# Reading a minibinder interface with phosphatidylglycerol lysyltransferase

The target is a protein from the Parcubacteria group containing a phosphatidylglycerol lysyltransferase C-terminal domain; the sequence may cover just one domain.

Target sequence: MVDMISWNPDLPGRHFKELRNALSKFNREHQVKVIPTSELDKKDLHDVVDRWFVSRDKDGIVVLPGRYHNMINNNFGGTESSRVMLVDDKSVGFNAGWETPNNSSEWSASIGIHDYSVHDLGVALMYEDLVWIKNAGYKTCDLEGSDPQALRFKTQFFNEFKTYKTYTFYVK

Starting binder, 80 residues: GEVEVVENISPEELLELNKPSVTYVHMMLMDDVVRVSVYSTDKPKPAAVKEVSKEEAERVKNLIVDALSNGEDVEKVLGI

The two are predicted to dock like this:
């Protein structure tokens, strides 16, 4: 859980220097465009999921691409925003989320899918999402549950964050 | 069926469930409340979210376990 009111898009200070340099280089080396997912052909969005899955599968990481294919087929129904990034005219990743149910001041940053073959795309895509969330006026953002590596990646954008203990209940 | 309870489960651990769709429930221990979220593995958005007082958390946990064990609708049992 992170505070979006205090979050600064300029990423000020020495702590964020490497992050700023990566973002600056990415935008210098690429033509970057962000559009609503509704403006892109569904085939191009499905291709992003397929490239993501191939990369995850090749690395032996189990994922559920069908969830994201279904979301595309349902026109991102239930999301409050869904945005696709084009890098050099190619769709490479998308962000989507919703207002946290029962808390309209909180954003759930639940969807970030990208083509792992593009260097620093994960950083560029995460930054786009945070800028959008802040400009939309949300006070807090839930970055969602993550393994330790994913948590380190997400929290690199913040000076402060809160983690909460979770318990999951399911029938085996 | 038998209900498993896992602290801080990763999304990858949930994906190892050999089923096309699995209902799962999160209880997140926040500062002042417990947030209960009902999920399905085939959809990223939670079907329902409810916040309960910490005093009610044990009772709500028992309702969740009983509903899952009996194959009952967790959302209906929680009144959400």
């Amino acid at each position: 859980m992170v505070d979006m009111i205090s979050w600064n898009p300029d990423l000020p200070g020495r702590h964020f220097k490497e992050l700023r340099n990566a973002l600056s280089k990415f935008n210098r080396e690429h033509q970057v465009k962000v559009i609503p997912t509704s403006e892109l052909d569904k085939k191009d969005l499905h291709d992003v999921v397929d490239r993501w899955f191939v990369s995850r599968d090749k690395d032996g990481i189990v994922v559920l691409p069908g969830r994201y294919h279904n979301m595309i087929n349902n026109n991102f129904g239930g999301t409050e925003s869904s945005r696709v990034m084009l890098v050099d005219d190619k769709s490479v990743g998308f962000n989507a989320g919703w207002e946290t149910p029962n808390n309209s001041s909180e954003w759930s940053a639940s969807i970030g899918i990208h083509d792992y073959s593009v260097h620093d795309l994960g950083v560029a895509l995460m930054y786009e999402d945070l800028v959008w969330i802040k400009n939309a006026g949300y006070k807090t953002c839930d970055l969602e549950g993550s393994d330790p590596q994913a948590l380190r990646f997400k929290t690199q954008f913040f000076n402060e964050f809160k983690t909460y203990k979770t318990y999951t209940f399911y029938v085996k | 069926g038998e209900v498993e309870v896992v602290e801080n489960i990763s999304p990858e651990e949930l994906l190892e469930l050999n089923k096309p769709s699995v209902t799962y429930v999160h209880m997140m221990l926040m500062d002042d409340v417990v947030r209960v979220s009902v999920y399905s593995t085939d959809k990223p958005k939670p079907a329902a979210v409810k916040e309960v007082s910490k005093e009610e958390a044990e009772r709500v946990k028992n309702l969740i376990v009983d509903a899952l064990s009996n194959g009952e609708d967790v959302e209906k049992v929680l009144g959400i």

The site centers on the target's stretch from Lys162 to Lys172, which pairs with the binder's first and second strands. A binder loop also reaches the target's Arg67, Met71 and Trp98. All structures and verdicts on binding here are computed, with no experiment behind them.

Each step changes the binder and is compared with the running best, initially the starting design.

## Lysine in place of Leu68

Leu68, in the binder's second helix, rests against the target's Phe169. Is lysine here a gain or a loss for binding, in your view?

A loss is predicted. Lys68 hydrogen-bonds to the backbone of the target's Tyr170, but gives up Phe169, and the binder shifts. The polar bond probably cannot replace the hydrophobic cover on that ring.

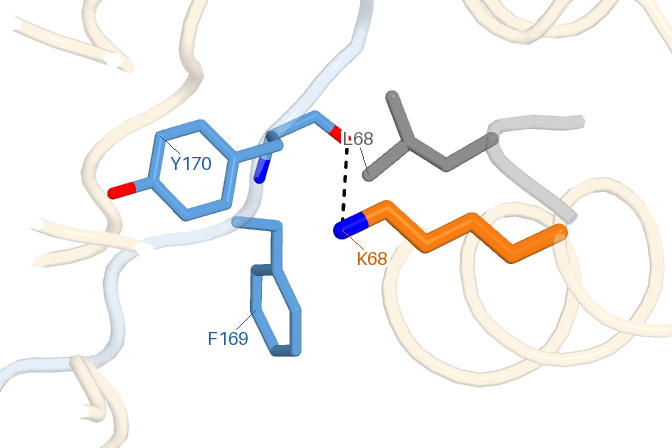
Lysine in place of Leu68 near the target's Phe169 and Tyr170, with the old binder laid onto the new pose (old side chain gray, new orange, target residues blue). The close-ups each come from a single predicted structure, whose polar contacts are dashed; only those that persist from model to model count as bonds in the text.

## Tryptophan in place of Val65

Val65, in the same helix, also touches the target's Phe169. Does tryptophan help, hurt or make no difference?

It is neutral in the prediction, so valine stays. Trp65 still meets Phe169 and finds no new partner, suggesting that extra bulk adds little here.

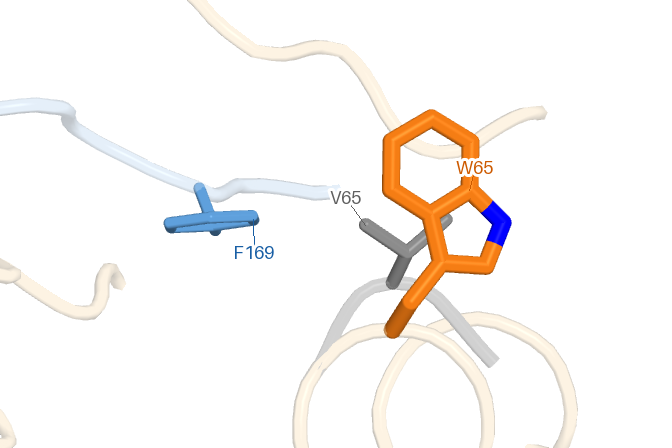
Tryptophan in place of Val65, with the target's Phe169.

## Isoleucine in place of His26

His26, on the second strand, lies against the target's Thr168 and hydrogen-bonds to it. With isoleucine, is binding tightened or loosened?

Tightened, by the look of the model, and this becomes the running best. Ile26 gives up the hydrogen bond but contacts both Thr166 and Thr168. A compact, branched side chain probably suits the threonines' methyl groups and favors the strand shape.

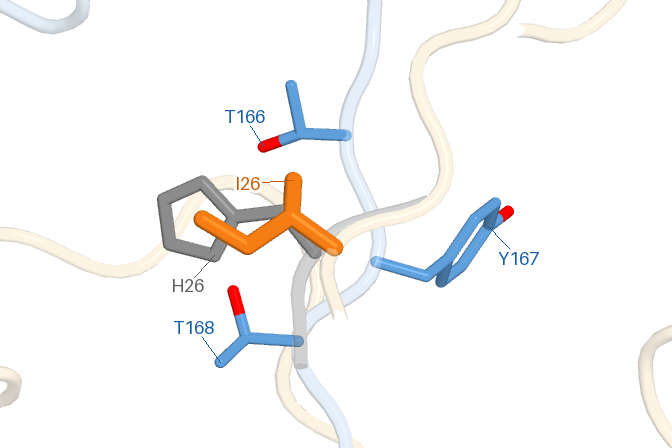
Isoleucine in place of His26, with the target's Thr166, Tyr167 and Thr168.

## Leucine, methionine, valine and leucine in place of Val6, Glu7, Asp31 and Arg35

On the first strand, Val6 pairs with the backbone of the target's Thr168. Glu7, Asp31 and Arg35 form salt bridges with the target's Lys165, Lys162 and Glu106, respectively. Might this variant be expected to bind more poorly?

Yes, far poorer binding is expected, and no reliable placement emerges. Removing the complementary charges is a plausible cause, though no single change can be blamed.

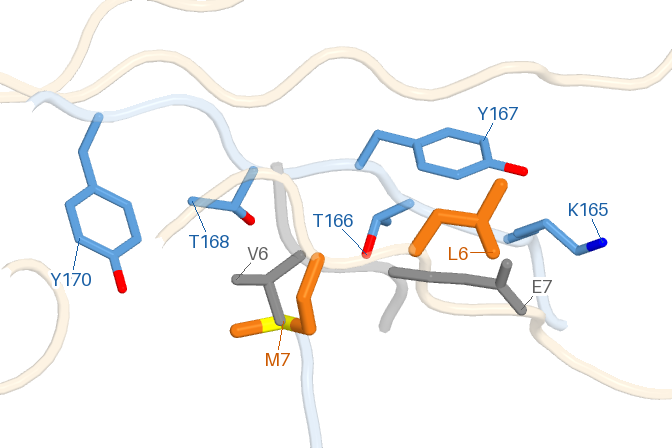
Leucine and methionine in place of Val6 and Glu7, laid onto the earlier pose near the target's Lys165, Tyr167 and Thr168.

## Leucine in place of Pro46

Pro46, in a loop, sits against the target's Trp98 and Pro101. Would you call leucine a gain or a loss?

Seemingly a loss, as modelled. Leu46 keeps both partners, but the binder's nearby Pro44 leaves Trp98. Proline's rigidity may help hold this loop in position.

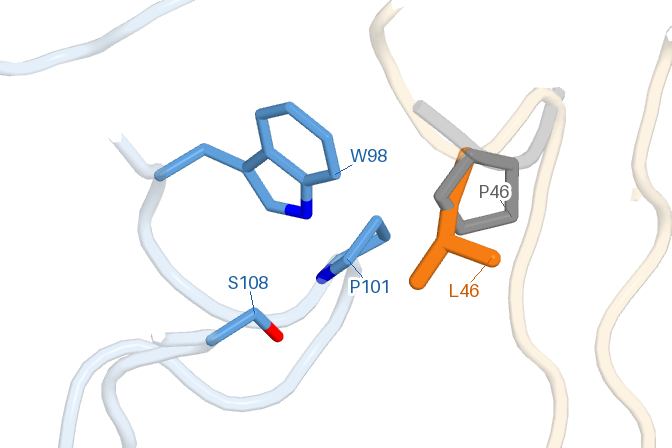
Leucine in place of Pro46, with the target's Trp98 and Pro101.

## Arginine, tyrosine, asparagine and phenylalanine in place of Gly1, Glu4, Asp32 and Pro44

Gly1 grazes the target's Val171, and Asp32 has no lasting partner. First-strand Glu4 pairs with the target's Tyr170 backbone and lies against Tyr170 and Lys172, while loop residue Pro44 touches Trp98. Does this set help, hurt or do neither?

The predicted effect is neutral, and the set is not kept. Arg1 rests on Val171, Tyr4 keeps the old contacts, and Asn32 stays unengaged. Phe44 reaches the target's Arg67, Tyr68, Met71, Trp98 and Ile111. Losses elsewhere, including the backbone bond from the binder's Glu2 to the target's Lys172, may offset that broader contact.

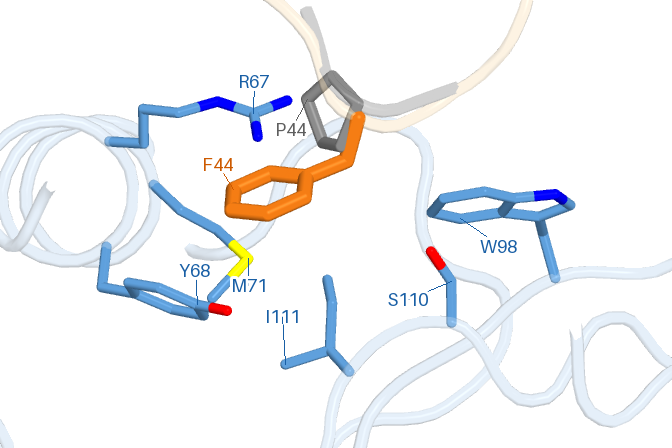
Phenylalanine in place of Pro44, with the target's Arg67, Tyr68, Met71, Trp98 and Ile111.

## Threonine, alanine, histidine and tyrosine in place of Val5, Pro11, Glu16 and Leu29

Val5 touches the target's Tyr167 and Phe169, and second-strand Leu29 its Tyr167 and Lys165 backbone. In the first helix, Pro11 meets the target's Asp147 and Glu16 skims Tyr170. Do these changes tighten or loosen binding?

Neither, the model suggests, so the running best stands. Thr5 loses Tyr167 and Ala11 loses Asp147, while His16 settles against Tyr170 and Tyr29 keeps leucine's partners. Small gains and losses may cancel.

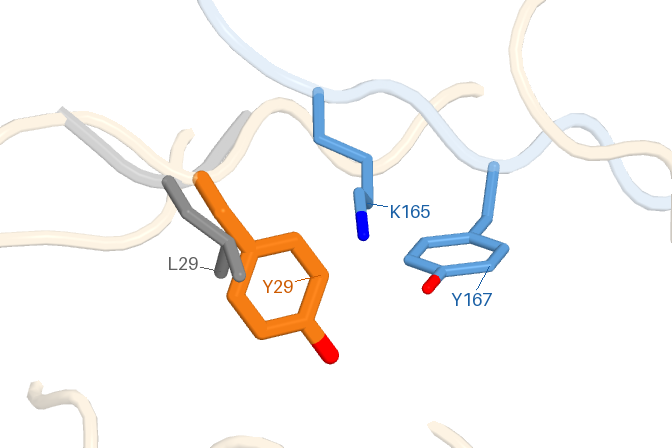
Tyrosine in place of Leu29, with the target's Lys165 and Tyr167.

## Aspartate, valine, glutamate and glutamate in place of Glu4, Pro11, Leu15 and Val49

Glu4 lies along the target's Tyr170 and Lys172, Pro11 against its Asp147, and first-helix Leu15 against its Val62 and Leu64. Val49, on the fourth strand, meets the target's Pro101 and Asn102. Should we expect poorer binding?

Yes, it is predicted to weaken. Asp4 adds a hydrogen bond to Tyr170 and Glu49 keeps its partners, but Val11 leaves Asp147 and Glu15 only brushes Leu64. Charge facing a hydrophobic patch may contribute, as may the binder's Glu13 approaching the like-charged Asp147.

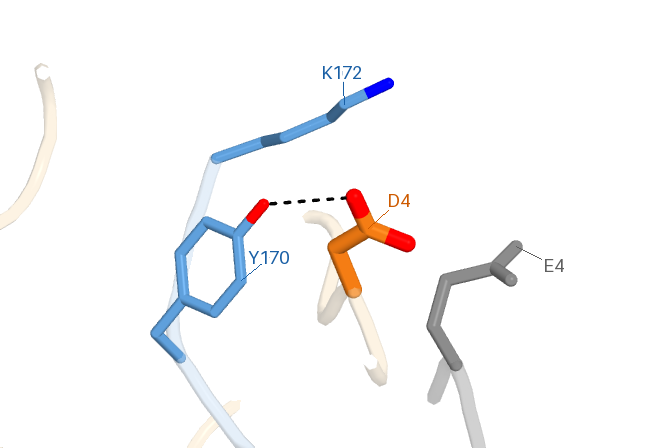
Aspartate in place of Glu4, with the target's Tyr170 and Lys172.

## Tyrosine in place of Glu4

Glu4 pairs with the target's Tyr170 backbone and touches Tyr170 and Lys172. Is tyrosine alone a gain or a loss?

Seemingly a wash in the prediction, and it is not kept. Tyr4 preserves those contacts, though the binder's Glu2 and Asn8 lose backbone bonds. The pairing at position 4 apparently needs no negative charge.

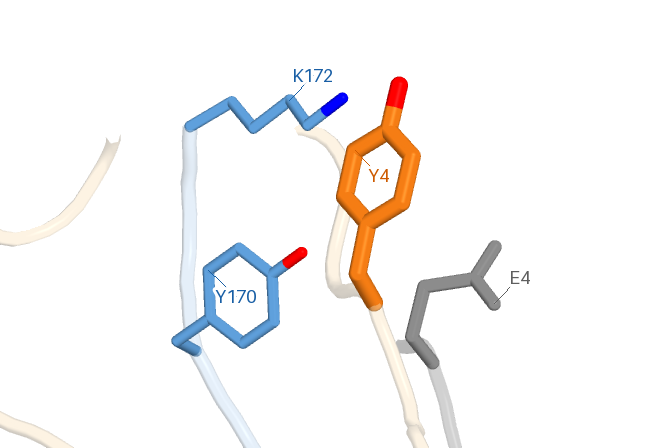
Tyrosine in place of Glu4, with the target's Tyr170 and Lys172.

## Tyrosine, phenylalanine, isoleucine and threonine in place of Val3, Glu4, Val5 and Ile9

In and around the first strand, Val3 grazes the target's Phe169 to Val171, Glu4 meets its Tyr170 and Lys172, Val5 its Tyr167 and Phe169, and Ile9 its Thr168. How would you rate these changes: helpful, harmful or neutral?

They are predicted to hurt. The pose shifts, taking Tyr3 to the target's Thr163 and Tyr164, Phe4 to Ser146 and Ile5 to Gly145, and leaving Thr9 without a steady partner. The first strand loses its backbone pairing, which likely explains the decline.

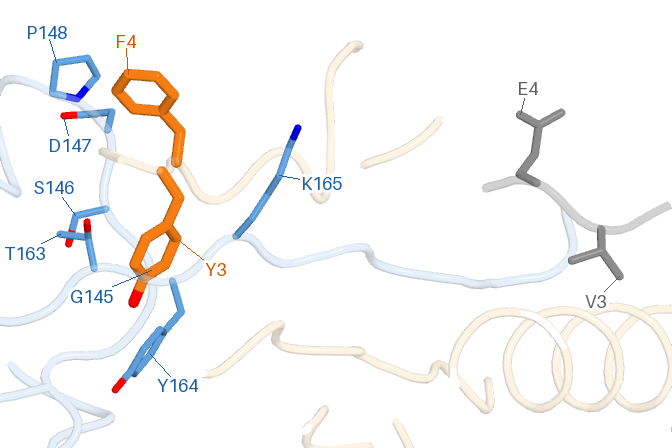
Tyrosine and phenylalanine in place of Val3 and Glu4 near the target's Ser146, Thr163 and Tyr164, with the old binder laid onto the new pose.

## Aspartate in place of Ile64

Ile64, in the second helix, leans on the target's Phe169. With aspartate, is binding tightened or loosened?

Greatly loosened, according to the model. Asp64 makes no lasting contact, the binder shifts, and first-strand contacts are lost. A short, charged side chain is probably ill suited to the hydrophobic cluster around Phe169.

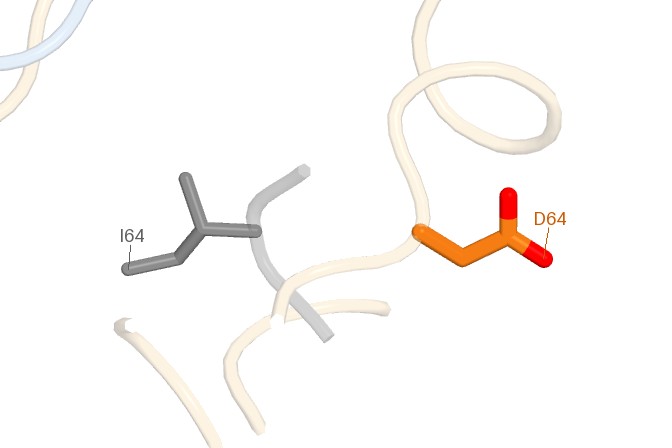
Aspartate in place of Ile64, with the old binder laid onto the new pose and no target residue near enough to draw.

## Tyrosine in place of Ile26

Ile26 spans the target's Thr166 and Thr168. Might tyrosine be expected to bind more poorly?

Yes, poorer binding is expected. Tyr26 keeps Thr166 but loses Thr168. As with histidine, a flat ring seems to fit this spot less well than a branched aliphatic group.

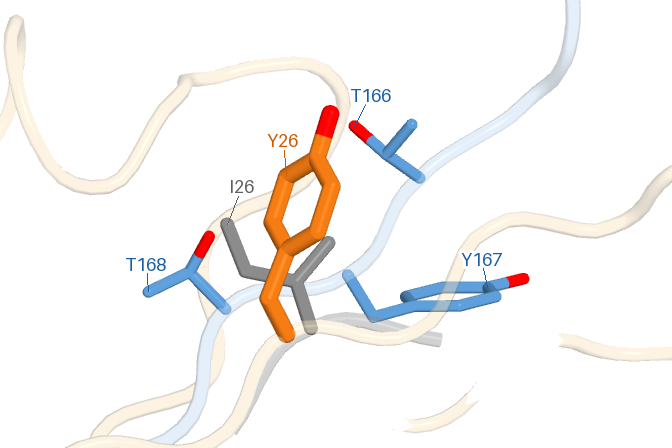
Tyrosine in place of Ile26, with the target's Thr166, Tyr167 and Thr168.

## Glutamine in place of Lys50

Lys50, on the fourth strand, only skims the target's Asn102. Is glutamine a gain or a loss?

Neither is predicted, and lysine stays. Gln50 is just as peripheral, so the charge here probably matters little.

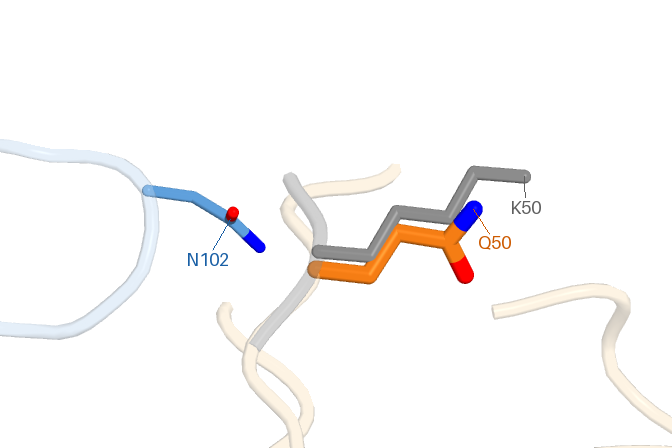
Glutamine in place of Lys50, with the target's Asn102.

## Isoleucine in place of Lys45

Loop residue Lys45 lies against the target's Gly78 and Trp98 and hydrogen-bonds to the Gly78 backbone. Does isoleucine help, hurt or leave things level?

It hurts in the prediction. Ile45 touches both residues but cannot make that bond, and the binder's Pro44 slips off Trp98. Lysine likely suits the spot by combining a hydrocarbon stem with a hydrogen-bonding tip.

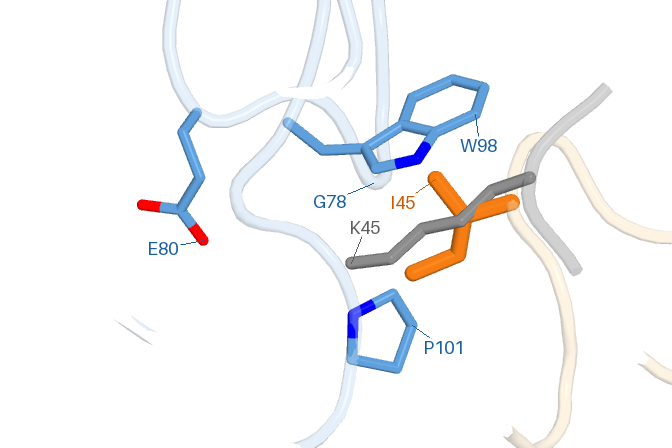
Isoleucine in place of Lys45, with the target's Gly78, Glu80 and Trp98.

## Methionine in place of Leu15

Leu15 covers the target's Val62 and Leu64. Does methionine tighten or loosen binding?

Seemingly neither, as computed, so leucine stays. Met15 holds only Val62, while the binder's Glu16 and Glu51 gain hydrogen bonds to the target's Tyr170 and Asn102. Another hydrophobic side chain appears tolerable here.

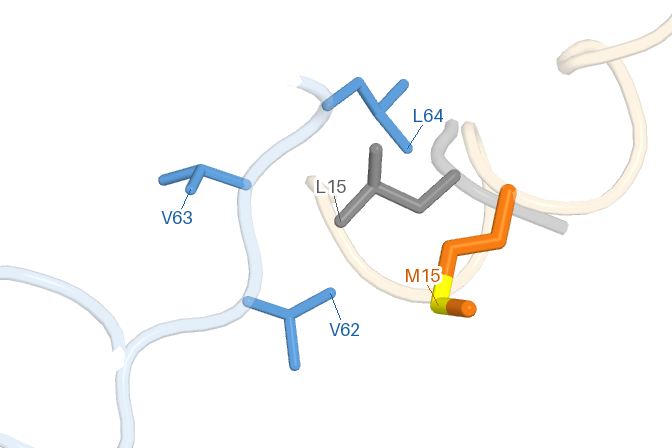
Methionine in place of Leu15, with the target's Val62, Val63 and Leu64.

## Leucine, lysine, histidine and alanine in place of Glu4, Val25, Ile26 and Pro46

Glu4 pairs with the target's Tyr170, and second-strand Val25 pairs with and touches its Phe169. Ile26 covers the target's Thr166 and Thr168, and Pro46 its Trp98 and Pro101. Would you expect poorer binding?

Yes, much poorer binding is predicted, with no dependable bound arrangement. The set puts charge beside Phe169, undoes the isoleucine gain and removes the loop's proline; any of these could contribute.

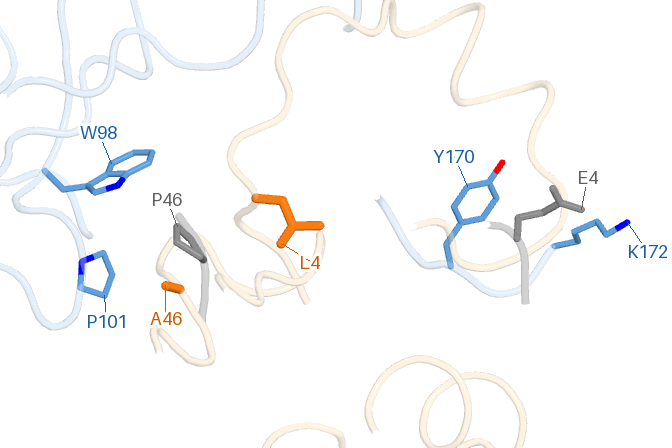
Leucine and alanine in place of Glu4 and Pro46, laid onto the earlier pose near the target's Tyr170, Lys172, Trp98 and Pro101.

## Lysine in place of Ile9, and phenylalanine in place of Leu17, Met28 and Ile64

Ile9 touches the target's Thr168, first-helix Leu17 its Tyr170, second-strand Met28 its Tyr164 and Thr166, and Ile64 its Phe169. Is this variant a gain or a loss, in your view?

A large loss is predicted. Phe28 and Phe64 keep the old partners, but Lys9 merely grazes the target and Phe17 loses Tyr170. Lost hydrophobic contact and crowding are possible causes, though the contacts alone hardly explain so large a drop.

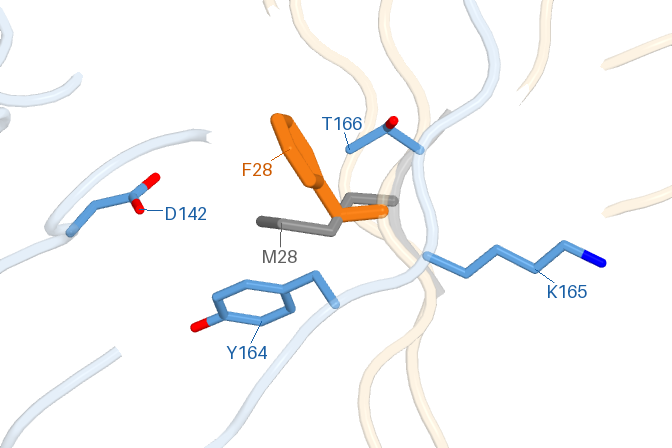
Phenylalanine in place of Met28, with the target's Asp142, Tyr164 and Thr166.

## Tyrosine, valine, tyrosine and phenylalanine in place of Glu4, Thr23, Ser40 and Pro44

Glu4 meets the target's Tyr170 and Lys172, and Pro44 its Trp98. Second-strand Thr23 skims the target's Phe169 and Tyr170, and third-strand Ser40 has no steady partner. Does this set help, hurt or do neither?

It is predicted to help and becomes the running best. Tyr4 keeps the old contacts, Val23 remains marginal, and Tyr40 stays unengaged. Phe44 again spreads across the target's Arg67, Tyr68, Met71, Trp98 and Ile111, a largely hydrophobic surface suited to a ring. Yet Tyr4 and Phe44 also appeared together in a neutral set, so Phe44 cannot take sole credit. Val23 and Tyr40 may help through the binder's own fold.

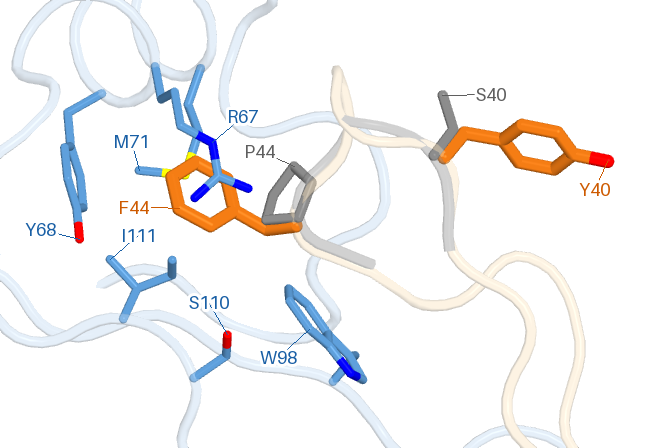
Phenylalanine and tyrosine in place of Pro44 and Ser40, with the target's Arg67, Tyr68, Met71, Trp98 and Ile111.

## The resulting design

The best design overall carries Tyr4, Val23, Ile26, Tyr40 and Phe44. It is predicted to bind far better than the start, with a confidently modelled interface.

Final sequence: GEVYVVENISPEELLELNKPSVVYVIMMLMDDVVRVSVYYTDKFKPAAVKEVSKEEAERVKNLIVDALSNGEDVEKVLGI

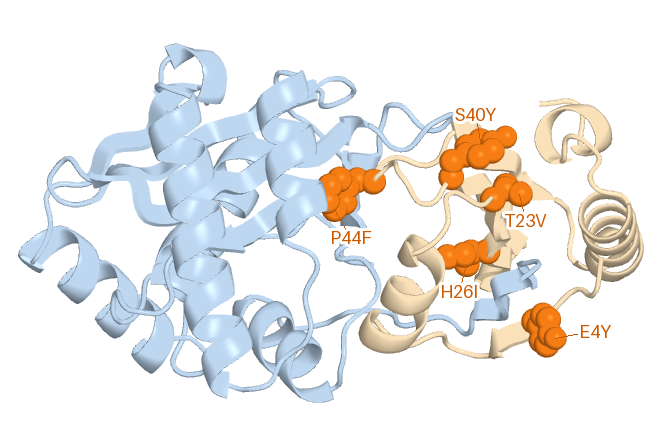
The final complex, with the target pale blue, the binder pale orange and side chains that differ from the start as orange spheres.

## What this target wants from a binder

The predictions favor intact backbone pairing on both sides of the target's Lys165 to Tyr170, through binder positions 4, 6 and 8 and positions 25, 27 and 29. They favor a branched aliphatic side chain at binder position 26, over the target's threonines, and hydrophobic residues at 64, 65 and 68 around its Phe169.

In the binder's loop, the favored design has an aromatic ring at 44, whose individual benefit is unproven, a hydrogen-bonding lysine at 45 and proline at 46. It also keeps a hydrophobic residue at 15 and the salt bridges from Glu7, Asp31 and Arg35, although their loss is seen only in combined changes.

The predictions argue against charge at binder positions 64 and 68, rings at 26, and hydrophobic swaps that cost Lys45 its hydrogen bond or the loop its Pro46.